Researcher: The target is a DUF4258 domain-containing protein from Eubacteriales.

Target sequence: MDPKIVIRRAAENEEYYFDLPHALEEADKDAITVYDVEEVMIKGKINQKNPSKNRYRLRYKDIQIVVELVNCEVNIITVMREDRRDNYGKNL

Starting nanobody: QVQLQESGGGLVQAGGSLRLSCAASGSDISKFVMGWYRQAPGKQRELVAVIFRKQINYADSVKGRFTISRDNAKNTVYLQMDSLRPEDTAVYYCNAWDPDTTAERYWGQGTQVTVSS

Co-folded model of the target and the binder:
């Protein structure tokens, strides 16, 4: 199954989870709303994968999220605005 | 613009139970991140429990003893505290924010919980 399709459907159906409260607090610090996160899940592109952990970094506009697929669940692990120099080459 | 009012605190013996309530006004909290935090004297405020949509999370120190719940019809969040211990003694604060906006975080004024040995 294509992970991009799984992630998009999770957002469209609100069938996903956050690493609470951490992921939402990090989003808030960067002025990123849950609406923005869902937009990245739907419209974003996977630009980094770690298949051994089932983790995927998605990007849309200047927002990146890290998603983990575990036990048929889509989990939002972290959310950030891209700072060109600070985010370059960072590991999942 | 959201106002939060905690109630239900008090003095209780170790092993006892209390139920805290957080009544909200000014906005419908059904879509908010709602949480309970606590602060003991001289310590930083710490997360106790949080609820968002269907998802709930607890601090490790309260898992199995505390239960957060939400009644959207009453615009109220609860914290059921069972098997209370002296280390649970703190001021408990209700927290709310709408993660669909970059809205302000809202805090109640707190309710004292004191657990005697």
């Amino acid at each position: 199954m294509d992970p991009k399709i799984v992630i998009r459907r999770a957002a469209e159906n609100e069938e996903y989870y956050f690493d609470l409260p951490h992921a939402l607090e990090e989003a808030d610090k960067d002025a990123i709303t849950v609406y923005d996160v869902e937009e990245v899940m739907i419209k974003g592109k996977i630009n980094q994968k770690n298949p051994s952990k089932n983790r995927y970094r998605l990007r849309y506009k200047d927002i990146q999220i890290v998603v983990e697929l575990v036990n048929c669940e889509v989990n939002i692990i972290t959310v950030m605005r891209e700072d060109r120099r600070d985010n370059y080459g960072k590991n999942l | 613009q959201v106002q939060l009012q905690e109630s239900g605190g008090g003095l209780v013996q170790a092993g006892g139970s209390l139920r805290l309530s957080c009544a909200a006004s000014g906005s419908d909290i059904s879509k908010f991140v709602m949480g309970w935090y606590r602060q003991a004297p001289g310590k930083q405020r710490e997360l106790v429990a949080v609820i968002f949509r269907k998802q709930i999370n607890y601090a490790d120190s309260v898992k199995g003893r505390f239960t957060i719940s939400r009644d959207n019809a009453k615009n109220t969040v609860y914290l059921q505290m069972d098997s209370l211990r002296p280390e649970d003694t703190a001021v408990y604060y209700c927290n709310a924010w709408d993660p669909d906006t970059t809205a302000e975080r809202y805090w109640g004024q707190g309710t004292q919980v004191t657990v005697s040995s």

Modeller: All structures here are predictions, and the binding outcomes are computed from their interfaces rather than measured.

Researcher: What do the binder substitutions R53->K and T101->D do?

Modeller: They are expected to reduce affinity. R53 forms salt bridges with target E14 and E38 and a hydrogen bond with Y16; lysine retains only E14, perhaps because it lacks arginine's broad guanidinium group. D101 loses a faint contact with target T33, and binder P99 loses its backbone bond to target V34. The starting design remains the template, which changes only when a round improves on it.

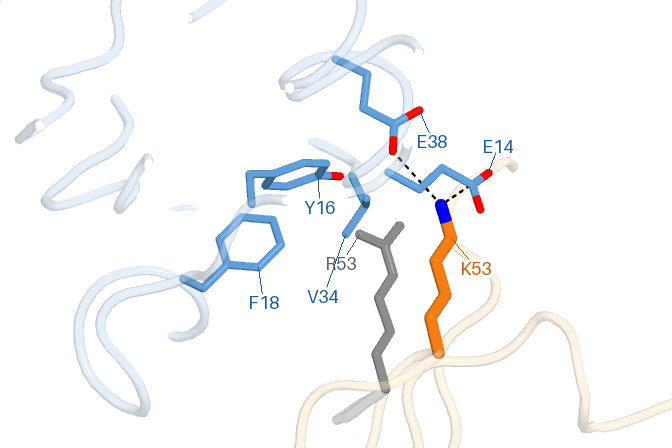
R53->K near target E14, Y16 and E38, with the old side chain gray, the new orange and target residues blue. These views use one predicted model apiece and draw its polar contacts as dashes; the description keeps to bonds found in a majority of the models.

Researcher: And F52->W with R105->N?

Modeller: Predicted binding is essentially unchanged. Tryptophan keeps phenylalanine's contacts with target F18, L20 and L24 and adds Y16 and V34, while N105 gives up the salt bridge to target D28. Gain and loss may cancel, and neither substitution is kept.

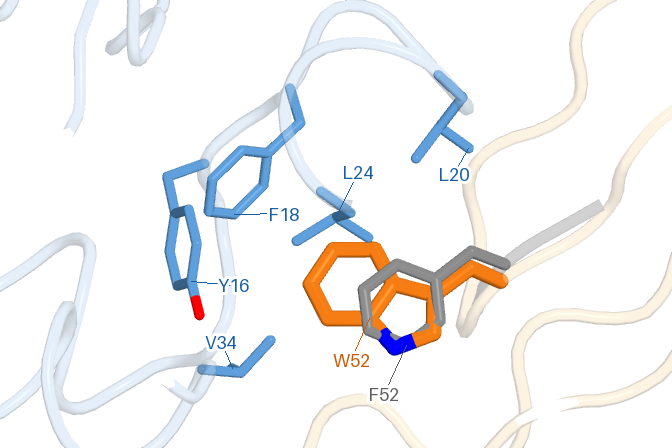
F52->W among target Y16, F18, L20, L24 and V34.

Researcher: What about R53->Q, W97->Y and R105->H?

Modeller: The predicted effect is negative. Neutral Q53 holds none of arginine's partners. W97 lies against target L24 and D28, whereas the smaller tyrosine only grazes L24. H105 still reaches target D28, through a hydrogen bond instead of a salt bridge.

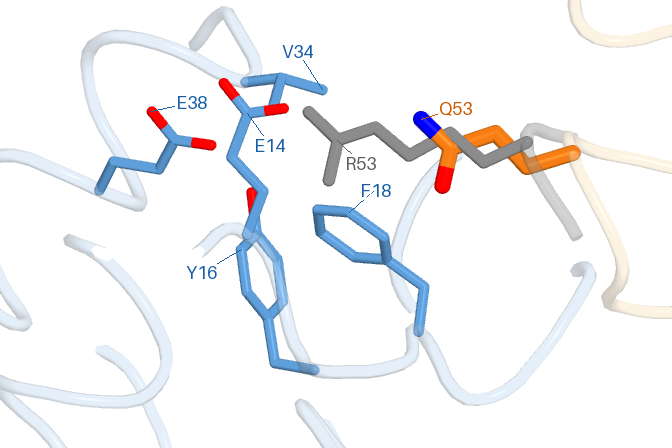
R53->Q beside target E14, Y16 and E38.

Researcher: How do R53->D and Q55->L fare?

Modeller: Predicted binding is sharply reduced, with no reliable placement of the nanobody. Aspartate plausibly repels target E14 and E38, and leucine's side chain cannot reproduce Q55's hydrogen bond to the target F18 backbone.

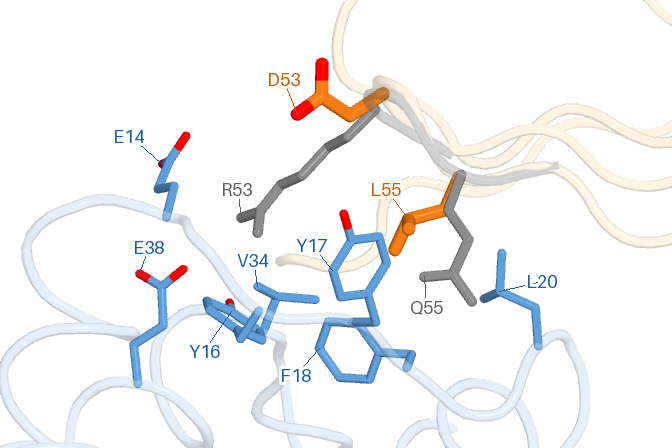
R53->D and Q55->L laid onto the template's pose, near target E14, F18 and E38.

Researcher: In CDR3, what comes of P99->R and T102->L?

Modeller: They are predicted to diminish binding. R99 gains a salt bridge to target E14 but loses the backbone bond to V34. L102 exchanges contact with target A31 for glancing ones with T33 and D36. The binder shifts, separating its F52 from target L24.

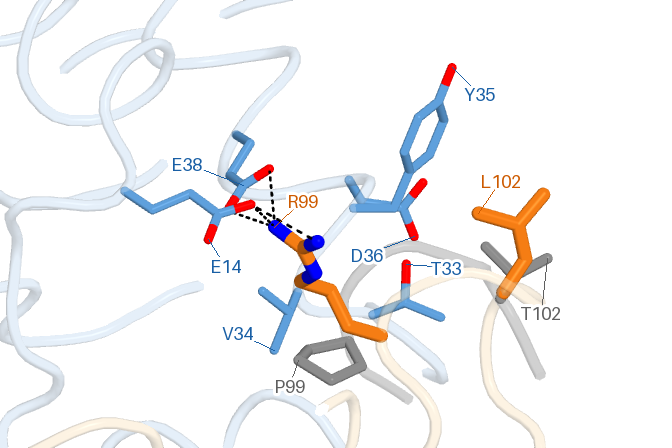
P99->R and T102->L near target E14, T33 and V34, with the old binder laid onto the new pose.

Researcher: What about V50->T with D100->E?

Modeller: Predicted binding is reduced. The longer E100 turns a light contact with target Y35 into a hydrogen bond, but the more polar T50 largely loses target L20. Binder N57's bond to that leucine's backbone also disappears, as does R105's salt bridge.

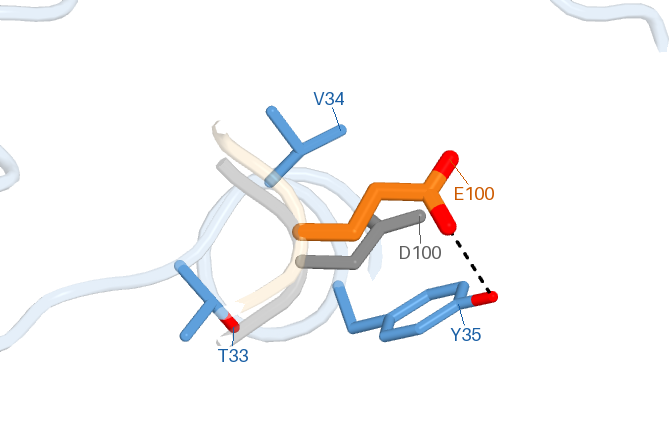
D100->E alongside target T33, V34 and Y35.

Researcher: And R53->F with R105->S?

Modeller: The predicted effect is strongly negative, and no dependable binding arrangement emerges. Both arginines face acidic target residues in the template, so losing their charges together is a likely cause.

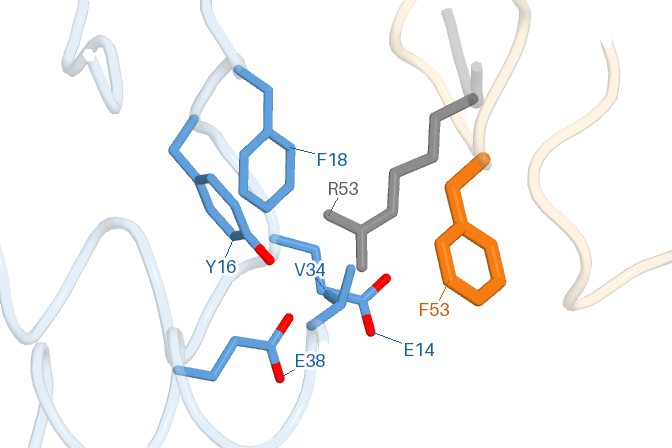
R53->F near target E14, Y16 and E38.

Researcher: Suppose Q55->F accompanies R105->N?

Modeller: That is expected to reduce affinity greatly, leaving the pose uncertain. N105 is tolerated alongside W52, so suspicion falls on F55, whose ring cannot hydrogen-bond to the target F18 backbone, though this round does not isolate it.

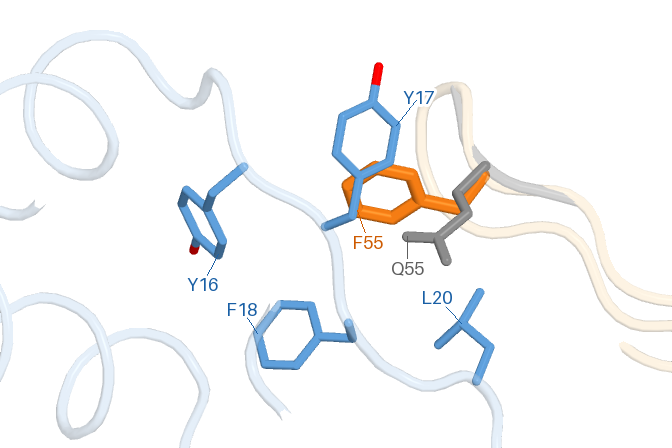
Q55->F laid onto the template's pose, beside target Y17, F18 and L20.

Researcher: What follows from P99->Q and T102->S?

Modeller: The predicted effect is negative. Q99 lies against target T33, V34 and Y35, but bonds to the V34 backbone through its side chain rather than its own backbone. S102, lacking threonine's methyl group, loses target A31. The binder shifts, so that its F52 leaves target F18 and L24 and its R53 no longer bonds to target Y16, losses that may outweigh the contacts gained.

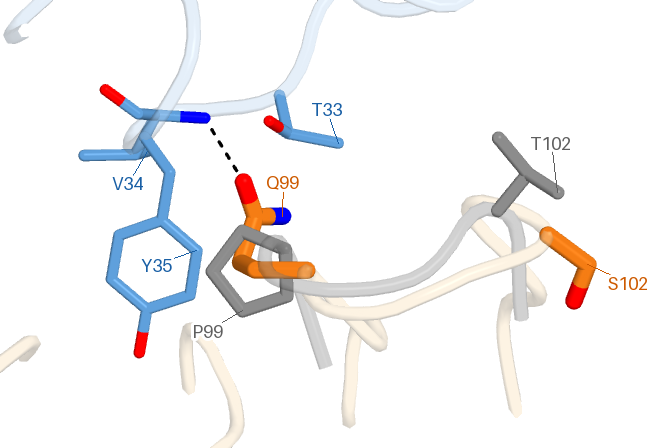
P99->Q and T102->S near target T33, V34 and Y35, with the old binder laid onto the new pose.

Researcher: What happens with F52->H and N57->V?

Modeller: Predicted binding is greatly reduced, without a trustworthy pose. Histidine may be too polar for the target's F18, L20 and L24 patch, and valine cannot supply asparagine's hydrogen bond to the L20 backbone.

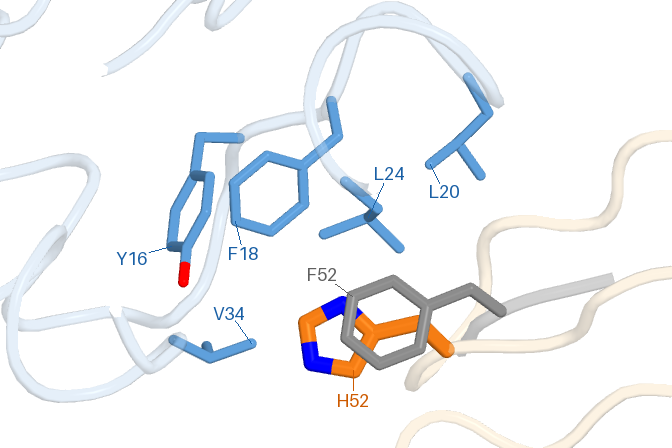
F52->H among target Y16, F18, L20, L24 and V34.

Researcher: How about F52->S, P99->D and T102->Q?

Modeller: These are predicted to diminish binding severely, and the complex has no convincing geometry. Serine removes the ring covering the target's hydrophobic patch, while D99 and Q102 bring charged or larger polar groups toward nonpolar target V34 and A31. Any could contribute.

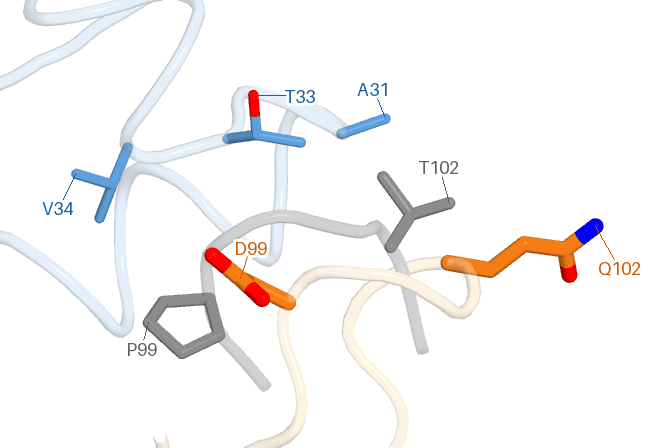
P99->D and T102->Q laid onto the template's pose, near target A31, T33 and V34.

Researcher: What do V33->W and T101->I give?

Modeller: The predicted effect is negative. Where V33 only brushes target L24, tryptophan covers F18, L20, L24 and V34. However, binder F52 loses target F18 and L24, suggesting that the two rings compete for one patch. I101, like threonine, merely skims target T33.

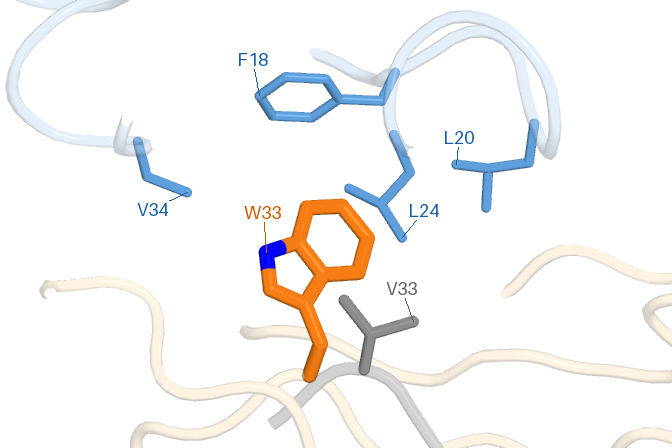
V33->W among target F18, L20, L24 and V34.

Researcher: And K31->R, N57->S and R105->H?

Modeller: Predicted binding is improved, and all three enter the template. R31 forms a salt bridge with target E14, where lysine has no stable partner. S57 rests against target L20 instead of bonding to its backbone, and H105 replaces the salt bridge to target D28 with a hydrogen bond. The new charge pair may help, but its contribution is not isolated.

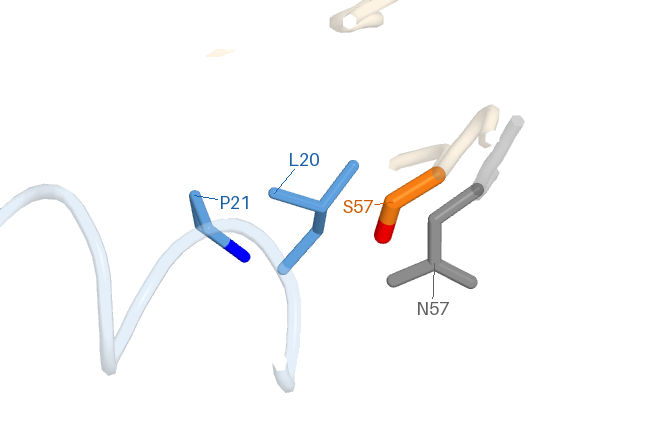
N57->S beside target L20 and P21.

Researcher: From there, what about V50->K, R53->P and A103->I?

Modeller: They are expected to reduce affinity steeply, with no credible placement. Proline removes arginine's bonds to target E14, E38 and Y16 and may distort CDR2. K50 brings charge near target P21, while binder A103 has no regular contact to lose.

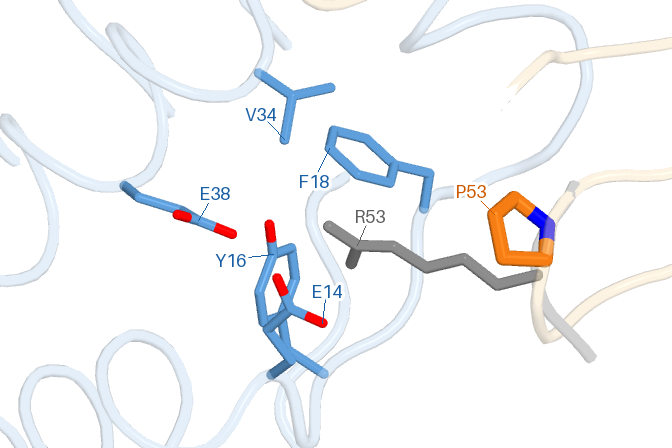
R53->P laid onto the template's pose, near target E14, Y16 and E38.

Researcher: How do R31->Y and F52->V compare?

Modeller: Predicted binding is much reduced. Y31 loses the salt bridge to target E14 and scarcely reaches Y35. The smaller V52 keeps target F18 and gains V34 but loses L24. Binder R53 also loses its hydrogen bond to target Y16.

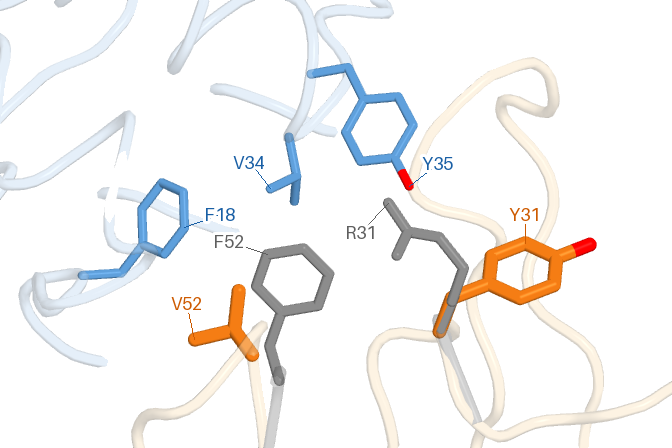
R31->Y and F52->V near target F18, V34 and Y35, with the old binder laid onto the new pose.

Researcher: What about F32->W and D100->Y?

Modeller: The pair is expected to enhance affinity and joins the template. D100 contacts target Y35, whereas tyrosine spans both V34 and Y35, a surface that plausibly suits an aromatic ring. Binder position 32 has no lasting contact before or after, so contacts do not explain any role it plays.

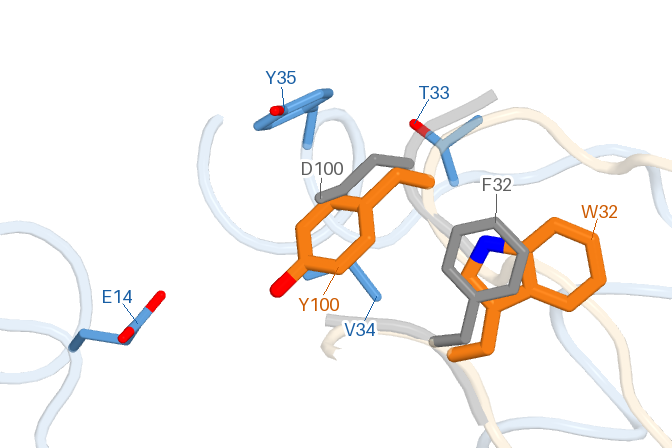
D100->Y and F32->W with target E14, T33, V34 and Y35.

Researcher: And P99->A with A103->T?

Modeller: They are predicted to boost binding, and both are kept. A99 gives up proline's packing against target V34 but preserves the backbone bond. Position 103 moves from grazing target D28 to resting against A31. Binder V33 gains target L24, and F52 trades target L20 for V34, perhaps reflecting a subtly better fit.

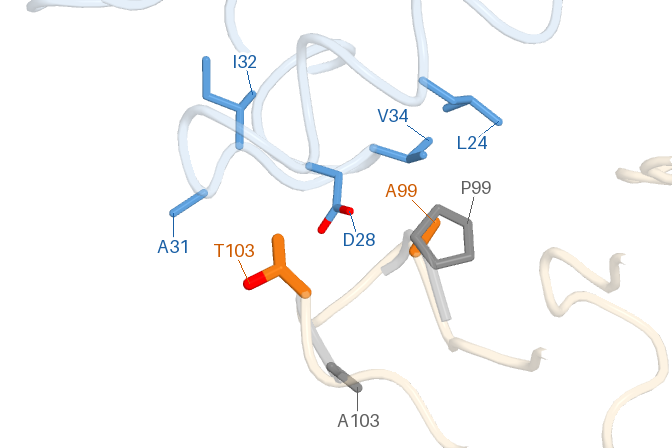
P99->A and A103->T near target D28, A31 and V34.

Researcher: Which design is best overall?

Modeller: The template carrying K31->R, F32->W, N57->S, P99->A, D100->Y, A103->T and R105->H. Its predicted binding is greatly improved over the start, and its interface is confidently modelled.

Final sequence: QVQLQESGGGLVQAGGSLRLSCAASGSDISRWVMGWYRQAPGKQRELVAVIFRKQISYADSVKGRFTISRDNAKNTVYLQMDSLRPEDTAVYYCNAWDAYTTTEHYWGQGTQVTVSS

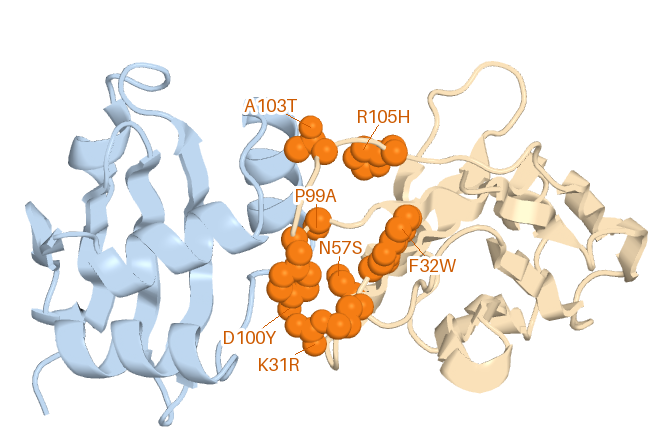
The final complex, with the target pale blue, the binder pale orange and substituted side chains as orange spheres.

Researcher: What does this target want from a binder?

Modeller: In CDR2, the predictions favor a hydrophobic aromatic at 52 against target F18, L24 and V34, and glutamine at 55 for the target F18 backbone. They favor arginine at 53, which ends up bonding to target Y16 rather than forming its initial salt bridges. In CDR1, arginine at 31 suits target E14.

In CDR3, they favor a small residue at 99 that preserves the backbone bond to target V34, tyrosine at 100 over target V34 and Y35, threonine at 103 by target A31, and W97 with a hydrogen-bonding residue at 105 against target D28.

They disfavor replacing binder R53, small or polar residues at 52, hydrophobic ones at 55, long or charged ones at 99, and a competing ring at 33. Because the substitutions come in groups, each single-position preference remains an inference.